# Binding an acidic, partly hydrophobic face of toxin Y4kP

The site on the bacterial toxin Y4kP posed a problem of mixed chemistry. Its helices displayed hydrophobic side chains beside acidic ones, so an antibody had to cover greasy surface while leaving nearby carboxylates with water or a polar partner. All structures and binding effects described here were computed, and only experiments could confirm them.

Target sequence: MQLKWTDLAVTDLEKIEVHIAQENSPTVAIDVVINIIDSSHLILSEHPRAGRQGRLKNTRELVINGLPFIVIYRENIITNCIEILRVLHDAQQWPNAD

Starting antibody Fv: VH: QVQLVQSGAEVKKPGASVKVSCKASGYTSIFYFINWMRQAPGQGLEWMGWINEIDGETTYADKFQGRVTFTLDTSISTAYMELSRLRSDDTAVYYCARAQKYGNWQLIRKWGQGTLVTVSS VL: DVVMTQSPLSLPVTLGQPASISCRSSQSLVNSEGYNLLHWYLQKPGQSPQLLIYLNDGRAWGVPDRFSGSGSGTDFTLKISRVEAEDVGVYYCMQSVQEPLTFGQGTKLEIK

In silico complex, binder last:
Amino acid sequence: MQLKWTDLAVTDLEKIEVHIAQENSPTVAIDVVINIIDSSHLILSEHPRAGRQGRLKNTRELVINGLPFIVIYRENIITNCIEILRVLHDAQQWPNAD
Amino acid sequence: QVQLVQSGAEVKKPGASVKVSCKASGYTSIFYFINWMRQAPGQGLEWMGWINEIDGETTYADKFQGRVTFTLDTSISTAYMELSRLRSDDTAVYYCARAQKYGNWQLIRKWGQGTLVTVSS
Amino acid sequence: DVVMTQSPLSLPVTLGQPASISCRSSQSLVNSEGYNLLHWYLQKPGQSPQLLIYLNDGRAWGVPDRFSGSGSGTDFTLKISRVEAEDVGVYYCMQSVQEPLTFGQGTKLEIK
Repeated sequence: MQLKWTDLAVTDLEKIEVHIAQENSPTVAIDVVINIIDSSHLILSEHPRAGRQGRLKNTRELVINGLPFIVIYRENIITNCIEILRVLHDAQQWPNAD
Repeated sequence: QVQLVQSGAEVKKPGASVKVSCKASGYTSIFYFINWMRQAPGQGLEWMGWINEIDGETTYADKFQGRVTFTLDTSISTAYMELSRLRSDDTAVYYCARAQKYGNWQLIRKWGQGTLVTVSS
Repeated sequence: DVVMTQSPLSLPVTLGQPASISCRSSQSLVNSEGYNLLHWYLQKPGQSPQLLIYLNDGRAWGVPDRFSGSGSGTDFTLKISRVEAEDVGVYYCMQSVQEPLTFGQGTKLEIK
């Protein structure tokens, strides 16, 4: 099953990279982003239901092992793909804490 | 668990074309690019360009522009490099390699086993 | 094009001794975010290249800690603290700051 990353999810990864590079180092930032991408593909391609039921309707949340990040996704049965919607730090208010 | 398996060695005459295949096992991503490099006997490495594994966007190094074409067959997870109008100085081992791209830079992580192309009359 | 210059090109080393390989670039390899876009590869005899070091100082998965990278900007060094028989091969630095991606000429490490 193929993963498709939304523009928002790609932007989330870019923000995570910049933040970690500033707080730690470029190598730590790239390691974290690689882990998120590779873990998402490794797990969800074979186990699309591995994430817990999400806070939003028809979504699931994959906690990345060993990192404080959650991948928000949904399965699109019609296109036979996994849509990666967001990548958030597990301390973030999400969806918007209005 | 990503492996890149290339097609076998080829012997060609000057003026011919060669098409090298590169099968990427495992999953793919919009973040993954197949780069092509070559290494002439006893020489260093030379970059030829890349192709995105999903959307097929390409870039070619200026030296090869007009002679090289990168293509994909996504149904069999295979990338191709075709080099035309071969000359004896095109004799080299040709490598595919998977990279991840971050903005406007990339990290080449895994290489195929290489394909020897010999161009002789 | 960014020119990458390695020294030495031939490096005979006694087992257990340290080794050091220099890589110099014709322009800075630091991007707008402060990253050193310099990577090291090892090509063992009869094999394809394998990634050793990325972003100058990050060890790729499975690479022993006797390998380290240092430097910044235009001057970079790969160090092996204690050379082992499995370290034989050709070492390449490579820059990814701009296309075309370019490699150093290679440094052939041999056990003497």

Antibody residues are marked HC (heavy chain) or LC (light chain) and numbered sequentially along each chain; unmarked residues belong to the target. Each design was built from and compared with the reference, the best design so far, initially the starting Fv.

## HC CDR1 and the surface from Trp5 to His41

The first design changed HC phenylalanine 31 to leucine. The ring had rested against Trp5, Val10, Leu13 and Ile37. Taken alone, this change was predicted to make binding far weaker. The variant could not be placed reliably on the target, perhaps because leucine filled too little of this hydrophobic patch.

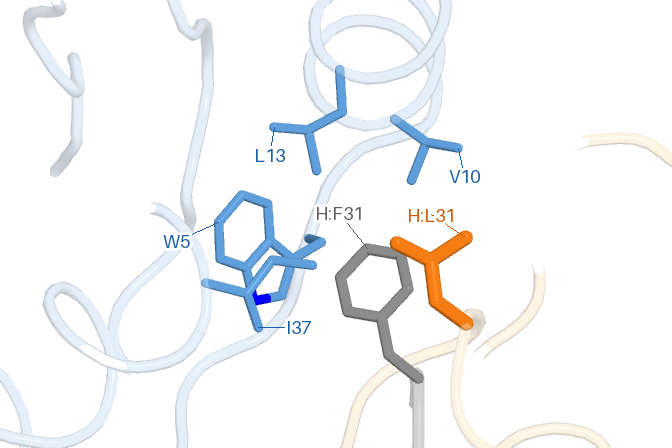
HC phenylalanine 31 (gray) to leucine (orange), with target Trp5, Val10, Leu13 and Ile37 in blue. Throughout, dashed lines are the polar contacts of just the one model drawn; the description keeps to bonds found in a majority of the models.

HC serine 29, which touched His41 and hydrogen-bonded to it, was changed to aspartate. Given this change, the antibody was expected to bind far worse. No dependable complex emerged, although a new charge may have been hard to accommodate in this version of the interface.

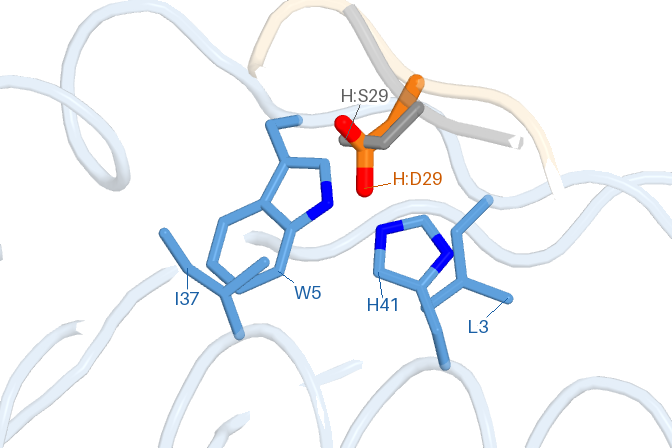
HC serine 29 to aspartate, overlaid on the reference pose near target Leu3, Trp5, Ile37 and His41.

Another design paired HC serine 29 to isoleucine with LC glycine 58 to leucine. The serine had bonded to His41, while the glycine only grazed Thr27. The pair was computed to be strongly unfavorable for binding. Its geometry was uncertain, and either the lost hydroxyl or added bulk at either position could have been responsible.

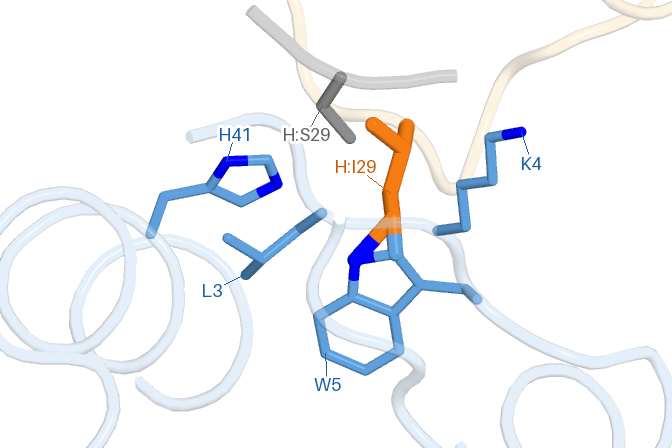
HC serine 29 to isoleucine, beside target Leu3, Lys4, Trp5 and His41.

HC phenylalanine 31 to isoleucine again replaced the ring lying against Trp5, Val10, Leu13 and Ile37. The predicted effect on binding was a large loss, with no trustworthy structure. Since leucine and isoleucine fared alike, the patch probably needed a broad aromatic face as well as hydrophobicity.

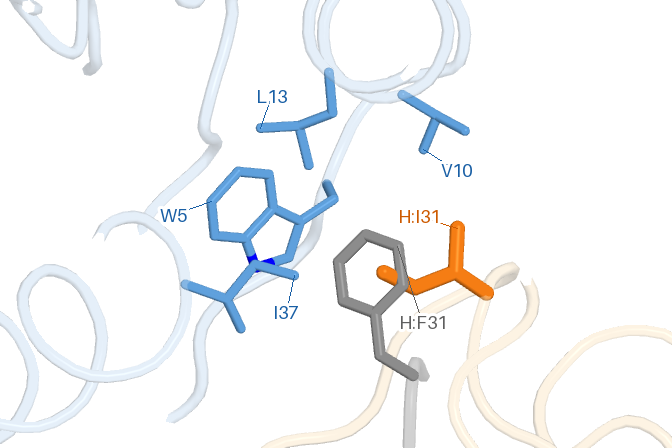
HC phenylalanine 31 to isoleucine, among target Trp5, Val10, Leu13 and Ile37.

## The LC loops and HC CDR3

LC aspartate 57, in glancing contact with Thr27, was changed to leucine. Modelling suggested that this greatly hindered recognition of the target. The binding mode was unresolved, and so slight an original contact did not explain the loss.

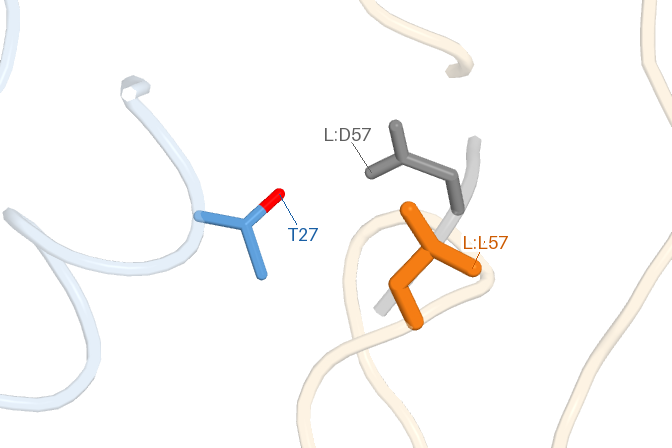
LC aspartate 57 to leucine, next to target Thr27.

HC tyrosine 102 to glycine came together with LC aspartate 57 to serine. The tyrosine had covered Ile30 and Ile34, and the aspartate had brushed Thr27. This variant was predicted to bind far less tightly than the reference and had no clear placement. Glycine may have left a gap or loosened the loop, but the two changes could not be separated.

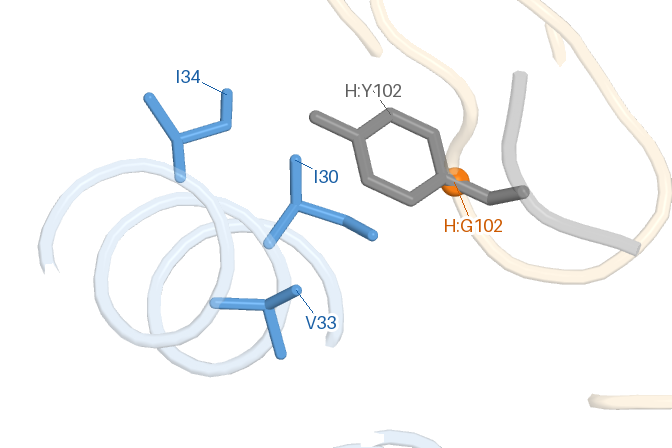
HC tyrosine 102 to glycine, overlaid on the reference pose near target Ile30, Val33 and Ile34.

The next design combined HC isoleucine 54 to valine with LC glutamate 33 to tyrosine. The isoleucine had scarcely reached Gln2, while the glutamate sat near the similarly charged Glu17. With both changes, the antibody was expected to bind about as well as before, so the reference stayed. The valine still skimmed Gln2, LC Tyr33 lay against Val18, and HC Tyr27 gained contact and a hydrogen bond with Asp38. These contacts did not explain why removing a likely repulsion brought no net gain.

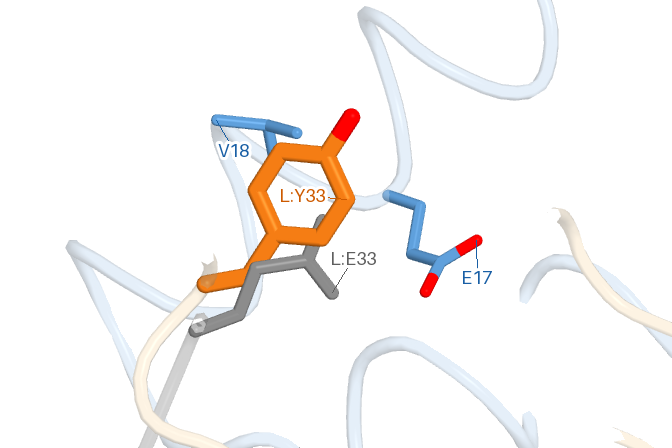
LC glutamate 33 to tyrosine, with target Glu17 and Val18.

LC tyrosine 35 to asparagine replaced a residue that hydrogen-bonded to Glu17 and stretched across Glu17, Ala21, Pro26 and Ile30. The change was computed to be highly unfavorable for binding. No reliable arrangement was found; asparagine could still form hydrogen bonds, but probably lacked the ring's reach and surface.

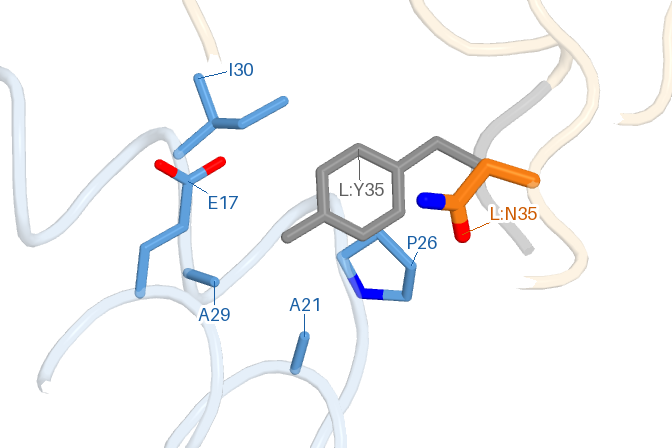
LC tyrosine 35 to asparagine, near target Glu17, Ala21, Pro26, Ala29 and Ile30.

## Around target Asp38

HC glutamine 100, lying loosely beside Ile34, Ile37 and Asp38, was changed to glutamate. The estimated effect on binding was strongly negative, and the new contacts could not be assigned. Because shape hardly changed, the likely cost was a negative charge next to Asp38 and hydrophobic surface.

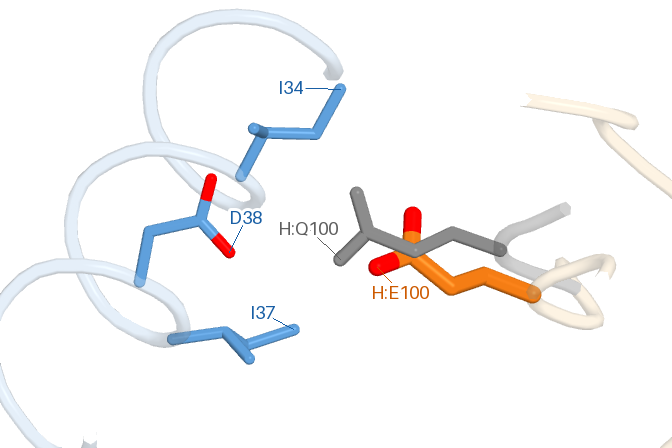
HC glutamine 100 to glutamate, facing target Ile34, Ile37 and Asp38.

HC arginine 109 to histidine altered the salt-bridge partner of Asp38. The calculations suggested much poorer recognition of the target and gave no settled complex. Histidine, shorter and mostly uncharged, probably could not keep a bridge on which this particular reference may have depended.

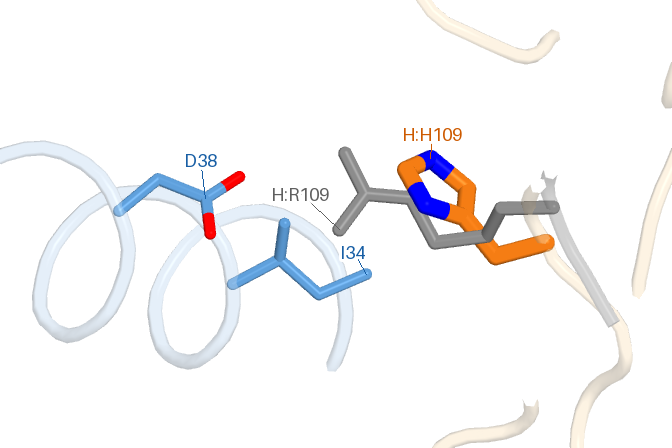
HC arginine 109 to histidine, with target Ile34 and Asp38.

HC tyrosine 27 to isoleucine was combined with HC leucine 107 to lysine. The tyrosine had leaned on His41 and Leu42, and the leucine had just reached Ile34. Together, the changes were predicted to weaken binding greatly, leaving the antibody's orientation in doubt. Lost aromatic contact, a charge beside Ile34, or both could have contributed.

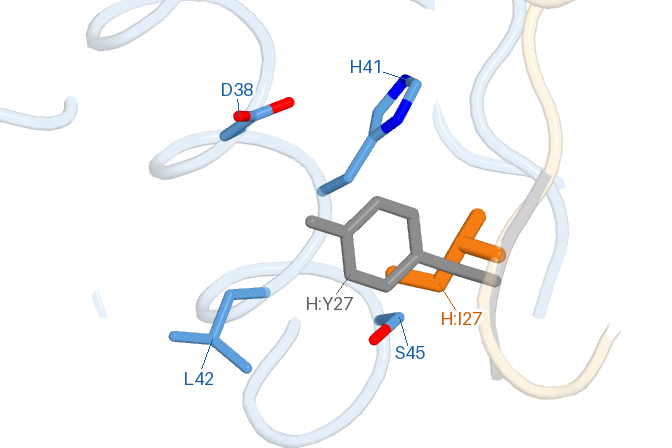
HC tyrosine 27 to isoleucine, alongside target Asp38, His41, Leu42 and Ser45.

## Across the helices, from Glu14 to His41

LC glutamate 33 to arginine reversed the negative charge that had faced Glu17. Given this change, the antibody was expected to bind better, and the design became the reference. LC Arg33 formed a salt bridge with Glu17 and rested against Val18. Tyrosine had also reached Val18 without a net gain, albeit alongside another change, so turning repulsion into attraction was the likelier benefit.

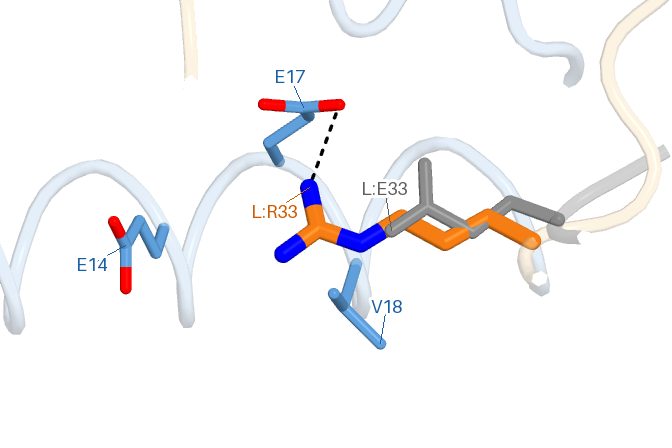
LC glutamate 33 to arginine, near target Glu14, Glu17 and Val18.

On that background, HC isoleucine 54 to serine was paired with HC glutamine 100 to isoleucine. The old isoleucine had grazed Gln2, and the glutamine by then hydrogen-bonded to Asp38. The pair was predicted to be favorable for binding, and both changes were carried forward.

HC Ser54 remained peripheral, whereas HC Ile100 nestled against Ile34 and Ile37. Among other shifts, HC Tyr32 reached Ile37 and HC Tyr102 bonded to Glu17, while HC Thr28 lost its backbone bond to His41 and HC Phe31 left Val10. A better hydrophobic match at HC position 100 was a plausible cause, though neither change was tested alone.

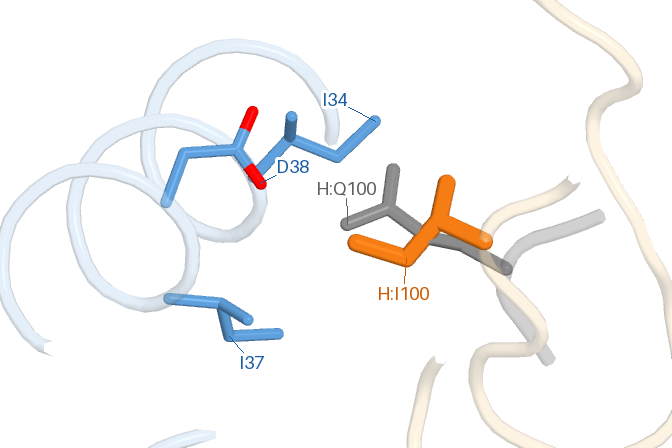
HC glutamine 100 to isoleucine, beside target Ile34, Ile37 and Asp38.

HC arginine 109, still bridged to Asp38, was then changed to asparagine. The computed effect on binding was roughly nil, and arginine was retained. Asparagine made no lasting target contact. HC Ile100 lost Ile37 and HC Tyr102 switched hydrogen-bond partners, while HC Tyr27 bonded to Glu46 and HC Thr28 regained His41. Such adjustments may have offset the missing bridge, which appeared dispensable here despite the earlier histidine result.

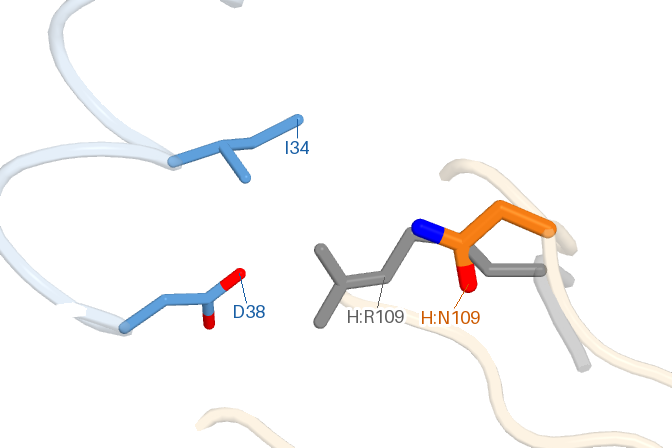
HC arginine 109 to asparagine, with target Ile34 and Asp38.

HC serine 29 to aspartate was tried again, with the serine still touching and bonding to His41. This time modelling suggested little effect on recognition, and the reference stood. The aspartate contacted Leu3, Trp5 and His41, hydrogen-bonding to Trp5 and His41, and HC Ile30 reached Trp5. The same change had been very costly in the starting Fv, so its effect apparently depended on the rest of the interface.

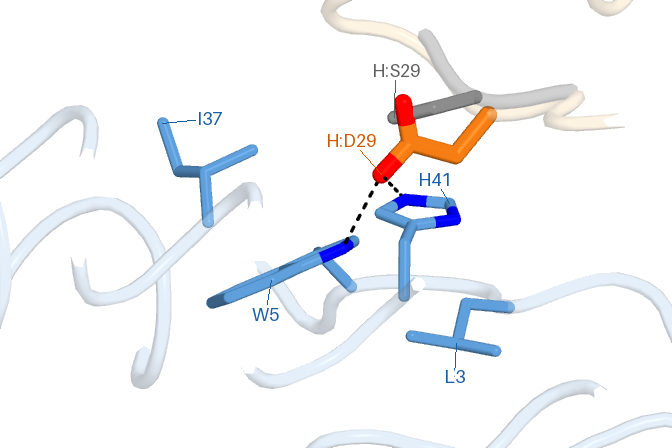
HC serine 29 to aspartate, among target Leu3, Trp5, Ile37 and His41.

HC tyrosine 102 was changed to leucine. In this reference, the tyrosine lay against Glu17, Ile30 and Val33 and hydrogen-bonded to Glu17 and the backbone of Leu13 and Glu14. Taken alone, the change was predicted to tighten binding, and it was kept. HC Leu102 rested on Glu14, HC Ile30 met Trp5, HC Phe31 recovered Val10, and HC Thr28 regained its bond to His41. LC Arg33 lost some contact with Glu17, and LC Tyr35 left Ile30. The smaller side chain may have let HC CDR1 settle more closely while supplying bulk that glycine lacked.

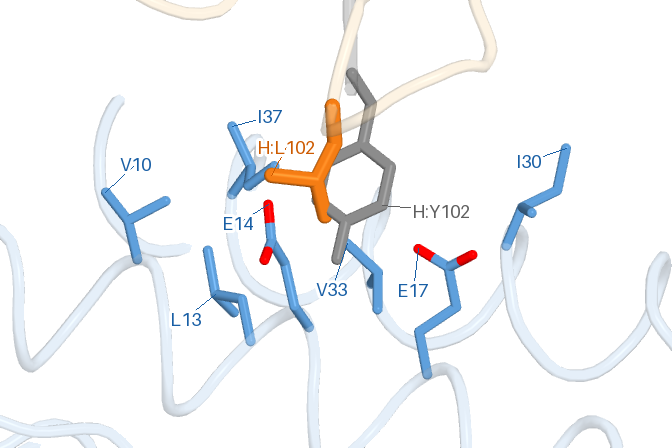
HC tyrosine 102 to leucine, with target residues including Leu13, Glu14, Glu17, Ile30 and Val33.

## The interface as a whole

The best design overall carried LC glutamate 33 to arginine, HC isoleucine 54 to serine, HC glutamine 100 to isoleucine and HC tyrosine 102 to leucine. It was predicted to bind far better than the starting Fv, and its interface was modelled with confidence.

Its sequence: VH: QVQLVQSGAEVKKPGASVKVSCKASGYTSIFYFINWMRQAPGQGLEWMGWINESDGETTYADKFQGRVTFTLDTSISTAYMELSRLRSDDTAVYYCARAIKLGNWQLIRKWGQGTLVTVSS VL: DVVMTQSPLSLPVTLGQPASISCRSSQSLVNSRGYNLLHWYLQKPGQSPQLLIYLNDGRAWGVPDRFSGSGSGTDFTLKISRVEAEDVGVYYCMQSVQEPLTFGQGTKLEIK

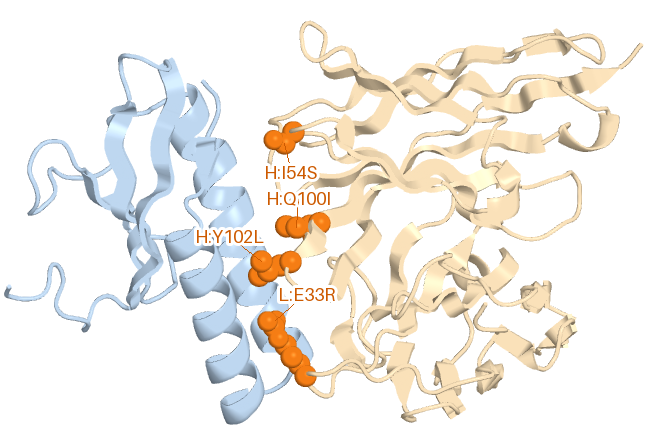
The final complex, with the target pale blue, the antibody pale orange and the changed side chains as orange spheres.

The predictions favored aromatic anchors: phenylalanine at HC 31 for the patch around Trp5, and tyrosine at LC 35 for the surface beside Glu17. They favored a positive side chain at LC 33, where arginine finally bridged Glu14 and Glu17. In HC CDR3 they favored medium-sized aliphatic residues, namely leucine at HC 102 and, on evidence from a paired change, isoleucine at HC 100 against Ile34 and Ile37.

They also supported keeping HC Tyr27 and LC Asp57, although the former was never changed alone and the role of the latter remained unexplained. HC Ser29 and HC Arg109 were the safer partners for His41 and Asp38, even though a later reference tolerated a replacement at each. The predictions argued against shrinking the aromatic anchors and against acidic side chains facing Glu17 or Asp38.